# Mutations in a minibinder against a Staphylococcus aureus deacetylase

The target was the NodB homology domain of poly-beta-1,6-N-acetyl-D-glucosamine N-deacetylase from Staphylococcus aureus.

Target sequence: RSVWINFDDMDETIYENAYPILKKYKIPATGFIITGHVGEENFHNLDMISKKELKEMYKTGLWEFETHTHDLHNLSKNNKSKLMKASEATIIKDLNKSEKYLTKNFKKSQKTIAYPYGLMNDDKLPVIKKAGLKYGFSLEEKAVTPNSNDYYIPRILISDDAFEHLIKRWDGFHEKD

Starting binder: MDDDERYVVEIDEDGDLYVYPPDNPSTRVRVYSKGRVTVVIADDPDDLRELRADYDGVRVLRR

The predicted pose of the binder on its target:
């Protein structure tokens, strides 16, 4: 069973804690960047990683960066994200901006989006494909299989209850001695 | 050594994520951030290579 570590939002604590550890052990990771808020202080109570720090991480060869949208990361009180509410034209315009950021700074065309809060409408998944993305990550607590929807690929959120909800149900972990 | 045995990723009963070399589990270190940490898991490493072509396998979580 293979595990791939991802980071959403890309806040400064990833640079301060996660990055040195993953570098020491040479563990590959992917960061999903909110490209419109790089280096911003107090974005949703997070201080966002600077461009200089992202380039340092990229130079290790261990970090890949993909889009967490350019500026569609907001959640309304009815649990609908800015991405979920946006028109097709707004989504494509936003993802073109994230594409320009990633190509300018990391010499790569974006391939994968992590949806803000893991939320996306089924009827808008074709818009993600039209914007040039090959894959979309949700937060459905399952393993990836060949039958996974390319535009709604599951991921496990590391949280207090991740072990109970997913790892334990999968039989991926057994009781500790 | 093959690419499936370079390091171990563990999620414990408290939901904390640790990493360590397979030959020295006592050196495990917690990976933490205020932003979201997520993991993508597959039984077949080729399913992850489809998503990231240069994926160089993390050994599957144990315990």
């Amino acid at each position: 069973r293979s595990v791939w570590i991802n980071f959403d939002d890309m806040d400064e604590t990833i640079y301060e804690n996660a990055y040195p550890i993953l570098k020491k052990y040479k563990i590959p990771a992917t960061g999903f960047i909110i490209t419109g808020h790089v280096g911003e202080e107090n974005f949703h109570n997070l201080d966002m990683i600077s461009k200089k720090e992202l380039k340092e991480m990229y130079k290790t060869g261990l970090w890949e960066f993909e889009t967490h949208t350019h500026d569609l990361h907001n959640l309304s009180k009815n649990n609908k994200s800015k991405l979920m509410k946006a028109s097709e034209a707004t989504i494509i315009k936003d993802l073109n901006k994230s594409e320009k950021y990633l190509t300018k700074n990391f010499k790569k065309s974006q391939k994968t989006i992590a949806y803000p809060y893991g939320l996306m409408n089924d009827d808008k998944l074709p818009v993600i494909k039209k914007a040039g993305l090959k894959y979309g990550f949700s937060l459905e607590e399952k393993a990836v299989t060949p039958n996974s929807n390319d535009y709604y690929i599951p991921r496990i959120l590391i949280s207090d209850d991740a072990f109970e909800h997913l790892i334990k149900r999968w039989d991926g972990f057994h009781e500790k001695d | 050594m093959d690419d499936d045995e370079r390091y171990v990723v563990e999620i414990d009963e408290d939901g904390d994520l640790y990493v360590y070399p397979p030959d020295n589990p006592s050196t495990r270190v917690r990976v933490y951030s205020k932003g979201r940490v997520t993991v993508v898991i597959a039984d077949d490493p080729d399913d992850l290579r489809e998503l990231r072509a240069d994926y160089d396998g993390v050994r599957v979580l144990r315990r």

All structures and binding outcomes here are predictions, with no measured affinities behind them.

1. R52M replaced a binder loop arginine that lay against target W4, formed a salt bridge with E64 and hydrogen-bonded to the L62 backbone. Predicted binding was essentially unchanged, and the starting design remained the baseline. Methionine gave up the polar bonds and settled among target W4, Y135, F137 and I153, suggesting that hydrophobic contact could compensate for them.

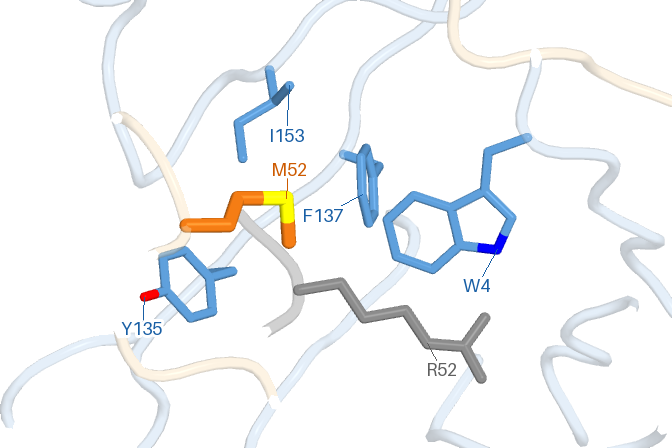
R52M beside target W4, Y135, F137 and I153, with the old binder overlaid on the new pose (old side chain gray, new orange, target residues blue). These views use one predicted model apiece and draw its polar contacts as dashes; the text follows the consensus of the predictions, so the two can differ.

2. L61R put a charge on a binder loop position that had touched target V3. The variant was about as likely to bind, by the model, and was not retained. Arginine left V3 and only grazed target I167, so the leucine contact was probably dispensable.

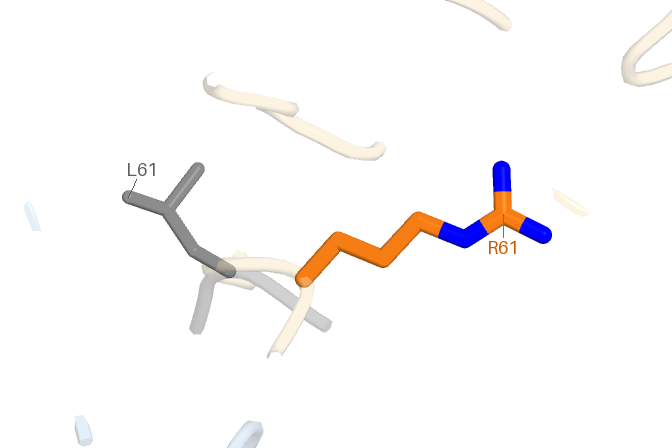
L61R, with the old binder overlaid on the new pose and no target residue near enough to draw.

3. P21R, V58I and V60L altered binder loops. P21 had rested on target Y25 and V58 on V3, while V60 skimmed R1 and V3. The combination was a far poorer predicted binder and was dropped. No reliable bound arrangement emerged, leaving no basis for blaming any one mutation.

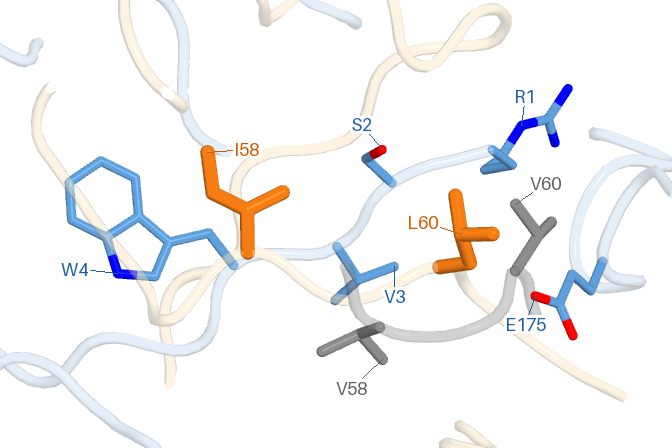
V60L and V58I near target R1, S2, V3 and W4, with the old binder overlaid on the new pose.

4. V29A and R30E were combined with V60L, all in binder loops. V29 had contacted target I21 and Y25; R30 had only brushed I21, and V60 had brushed R1 and V3. This variant slightly outperformed the baseline in silico and replaced it. Alanine kept the I21 contact, glutamate stayed peripheral, and leucine lay against R1. The longer leucine may have helped, but its effect was not isolated.

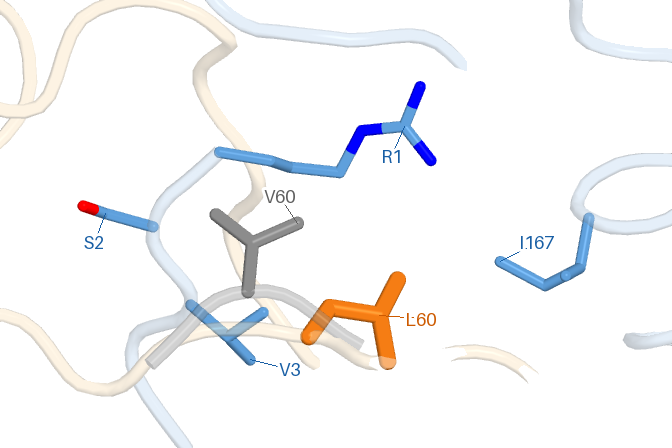
V60L with target R1, S2, V3 and I167.

5. S33T added a methyl group to a binder loop serine nestled against target T13 and I14. The mutation was predicted to diminish binding greatly and was rejected. The binder could no longer be placed with confidence. A beta-branched side chain may have crowded the site or disfavored the loop's conformation.

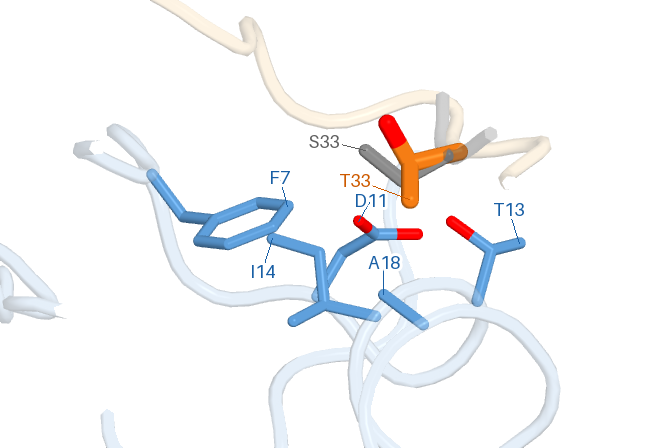
S33T with target F7, D11, T13, I14 and A18.

6. E13S, G35E and L48I were introduced together. In the binder's loops, E13 had touched target F163 and the G35 backbone had hydrogen-bonded to target D11; helical L48 had met target S2. The set was expected to reduce affinity sharply and was discarded. No dependable complex was obtained. Glutamate near the acidic D11 was one possible cause, though the mutations could not be separated.

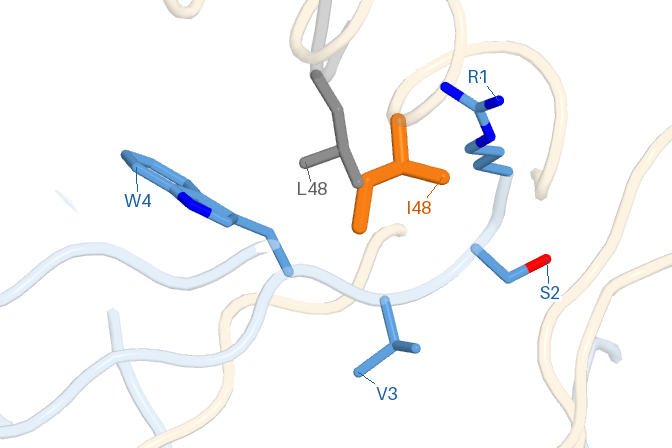
L48I with target R1, S2, V3 and W4.

7. T27Q lengthened a binder loop residue that hydrogen-bonded to target Y25 through both backbone and side chain. By the model, the variant was far less likely to bind, and the baseline stood. Its placement was too uncertain for contacts to explain the loss.

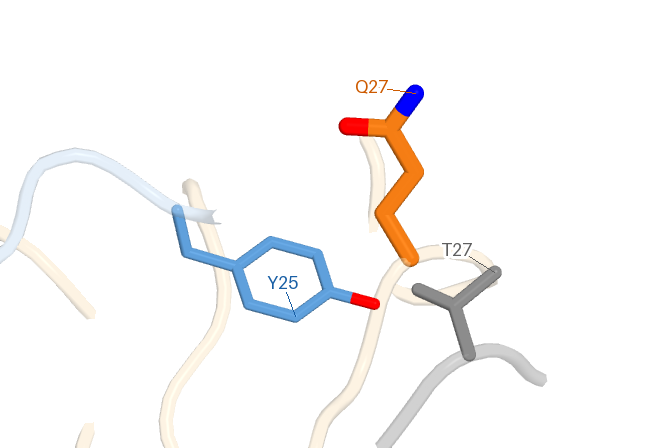
T27Q beside target Y25.

8. K34H, V37I and L48S changed a loop, the third strand and the helix of the binder. K34 had contacted target T13 and L46, V37 target F7 and I158, and L48 target S2. The variant performed on a par with the baseline in silico and was set aside. In a shifted pose, histidine held T13 but lost L46, isoleucine preserved the valine's contacts, and serine merely grazed target R1. Retained backbone pairing with I158 may have cushioned the losses.

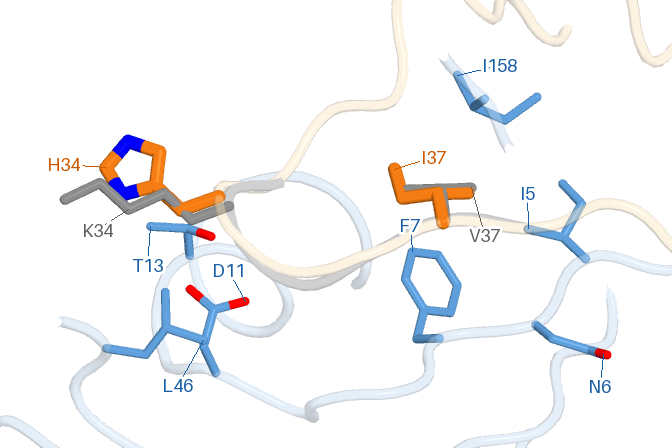
V37I and K34H with target residues including F7, T13, L46 and I158.

9. R36G, E50R and V58I came next. Binder loop residue R36 had paired its backbone with target D8 and leaned on L157. Helical E50 had scarcely reached target Y135, and loop residue V58 had skimmed target S2 and V3. The variant was a better predicted binder and became the baseline. Glycine kept only glancing contacts, but R50 formed a salt bridge with target D150 and a backbone hydrogen bond to Y135, while I58 engaged target V3 through both backbone and side chain. Charge complementarity and the added backbone pairing plausibly outweighed the losses, though neither was tested alone.

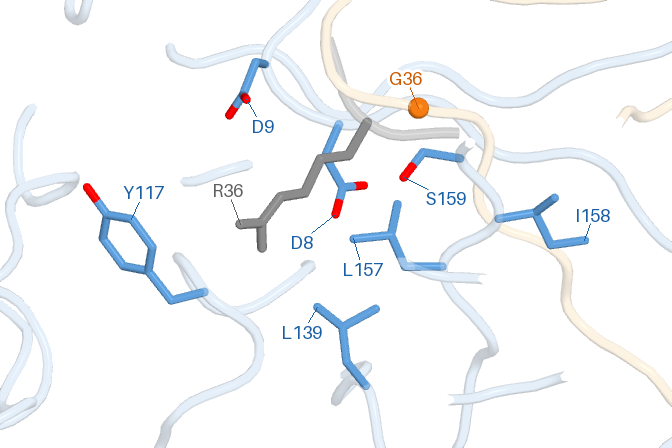
R36G with target residues including D8, L157, I158 and S159.

10. Y7P, P21R and R59E all fell in binder loops. Y7 had touched target Y25 and I27 and hydrogen-bonded to the Y25 backbone; P21 had rested on Y25, and R59 had skirted target R1 and V3. Together they were predicted to boost binding slightly and were carried forward. Proline retained I27, arginine retained Y25, and glutamate remained marginal, so the contacts gave no clear explanation. Every mutation of variant 3 was now in the baseline, suggesting that their effects depended on the surrounding sequence.

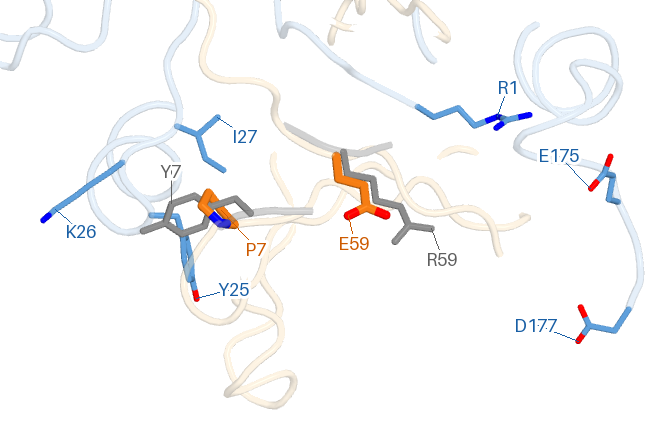
Y7P and R59E with target residues including R1, Y25, K26 and I27.

11. Y55D removed a binder loop tyrosine that covered target S2, V3 and W4 and hydrogen-bonded to the V3 backbone. It underperformed in silico, and tyrosine was kept. Aspartate made only faint contact with target W4 and P28. The short, charged side chain probably could replace neither the ring's surface nor the hydroxyl's reach.

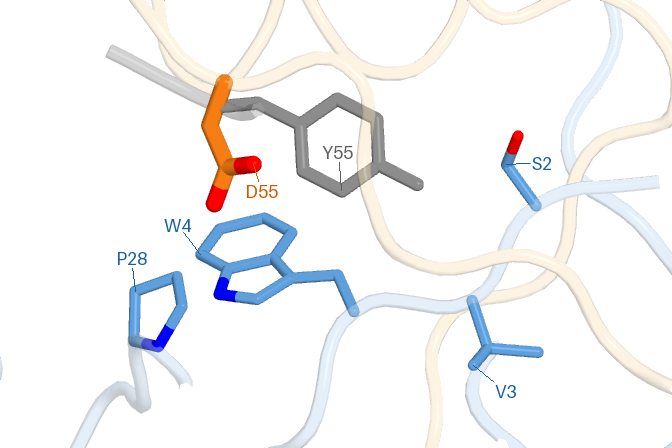
Y55D with target S2, V3, W4 and P28.

12. R52F exchanged a binder arginine that by now lay against target W4, formed a salt bridge with E64, and hydrogen-bonded to T30 and the backbones of A29 and L62. The mutation was expected to enhance affinity slightly and entered the baseline. Phenylalanine sat against target W4 and F137. As with methionine earlier, nonpolar contact appeared able to replace polar bonds, whose benefit is partly offset by the cost of shedding water. The ring may have added a small advantage between aromatic neighbors.

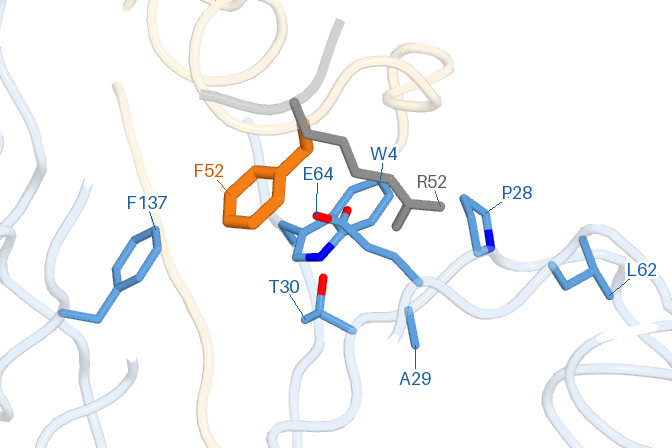
R52F with target residues including W4, T30, E64 and F137.

13. F52N put a small amide in place of the binder ring that contacted target W4 and F137. The result was a poorer predicted binder, so phenylalanine stayed. Asparagine kept W4 but lost F137. It seemingly offered neither the hydrophobic surface of phenylalanine or methionine nor arginine's long polar reach.

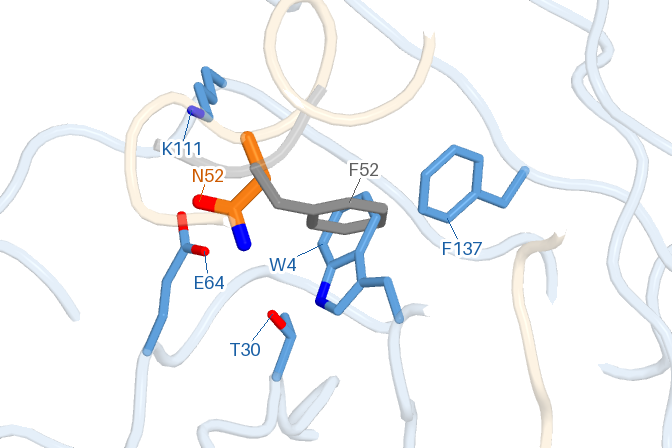
F52N with target W4, T30, E64, K111 and F137.

14. I41V shortened a residue in the binder's third strand that touched target F173 and paired its backbone with V144. By the model, the variant was probably less likely to bind, and it was not adopted. Valine kept the pairing and met target R1, V3, A143 and W170 instead of F173. Elsewhere, binder I11 lost target I167 and binder E13 lost target F163. A subtle reseating may have been responsible, but the contacts were inconclusive.

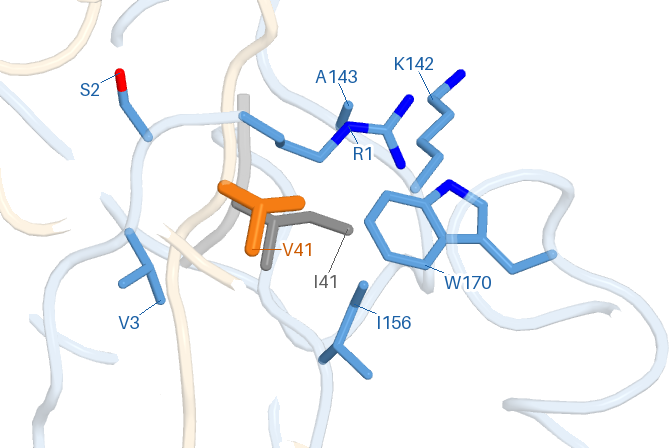
I41V with target residues including R1, V3, A143 and W170.

15. T27E replaced the binder threonine that rested on target Y25 and hydrogen-bonded to it through backbone and side chain. This was a slightly better predicted binder and became the baseline. Glutamate retained only the backbone bond, so the contacts did not explain the gain. The similarly sized glutamine had fared far worse in an earlier baseline, pointing to charge or sequence context rather than length.

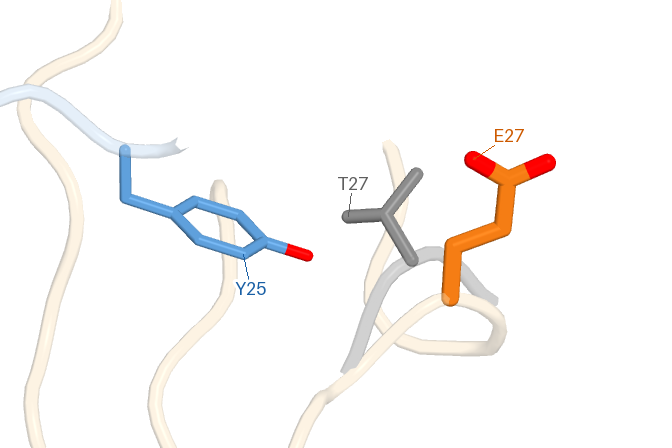
T27E beside target Y25.

16. D2S, E13S and D54N removed negative charges from binder loops. D2 had no stable partner, E13 touched target F163, and D54 skimmed target W4, P28 and G61. Expected affinity hardly moved, and the baseline was retained. Binder S2 stayed free, S13 kept F163 and bonded to the backbones of target H174 and K176, and N54 hydrogen-bonded to target E64. These gains may have been offset as binder I11 left target F163 and I167.

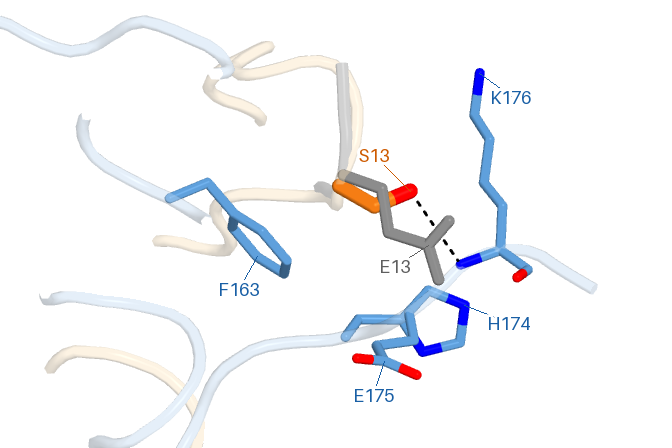
E13S with target F163, H174, E175 and K176.

17. Y32R, D54S and D56E also altered binder loops. Y32 had touched and hydrogen-bonded to target N17, D54 had lain at the fringe of target W4, P28 and G61, and D56 had rested on P28. The variant roughly matched the baseline in silico and was not kept. Serine fitted against W4 and P28 and bonded to target E64, whereas arginine lost the N17 bond and glutamate found no lasting contact. The gains and losses plausibly cancelled.

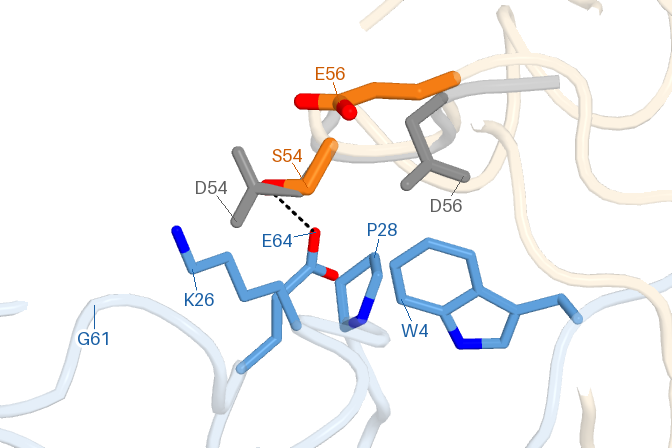
D54S and D56E with target W4, K26, P28, G61 and E64.

18. G35D accompanied the reversions F52R and I58V in the binder's loops. G35 had grazed target L157, F52 had contacted target W4 and F137, and I58 had engaged target V3 and I27. The combination was predicted to diminish binding and was rejected. Aspartate touched target L46 but approached the like-charged D9. Arginine regained its polar network without the F137 contact, and valine kept V3 but lost I27. Repulsion and reduced hydrophobic contact could each have contributed.

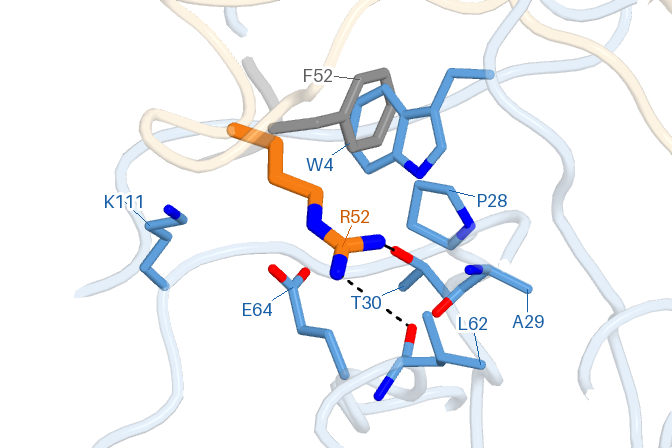
F52R with target residues including W4, A29, T30, L62 and E64.

The best design overall was variant 15, a far better predicted binder than the start, with a confidently modelled interface. It carried Y7P, P21R, T27E, V29A, R30E, R36G, E50R, R52F, V58I, R59E and V60L.

Final binder: MDDDERPVVEIDEDGDLYVYRPDNPSERAEVYSKGGVTVVIADDPDDLRRLFADYDGIELLRR

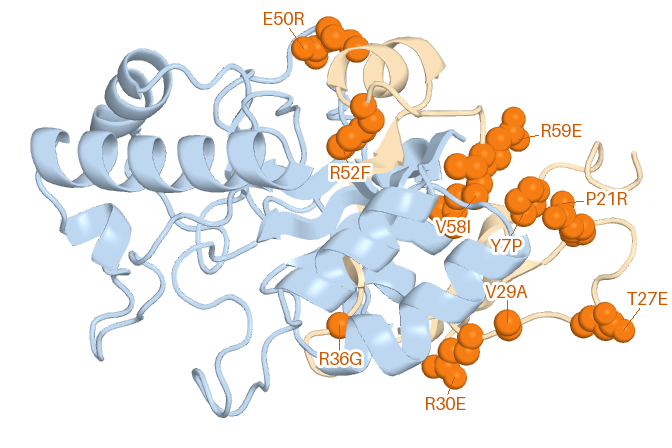
The final complex, with the target pale blue, the binder pale orange and side chains that differ from the start as orange spheres.

The predictions favored a binder built around backbone pairing and hydrophobic contact. Binder residues 37 to 42 hydrogen-bonded to the backbones of target S2, W4, N6, V144, I156 and I158, while their valines and isoleucine met target V3, F7, F137, I156, I158 and W170. Binder I58 and L60 added pairing with target V3 and R1. Around target W4, the preferred binder side chains were aromatic, F52 and Y55, supported by helical L51 against target Y135 and F137. Binder I11 covered target I158, F163 and I167. A positive charge at binder position 50 complemented target D150, although R50, I58 and L60 were favored only alongside other mutations.

The predictions disfavored small polar replacements at binder positions 52 and 55, threonine for serine at 33, and probably valine for isoleucine at 41. At position 27 they slightly favored glutamate and strongly disfavored glutamine. Both variants with an acid at binder position 35, near target D9 and D11, were poorer predicted binders, though neither isolated that change. Variants that added hydrogen bonds from binder positions 13 or 54 while giving up contacts elsewhere brought no predicted benefit.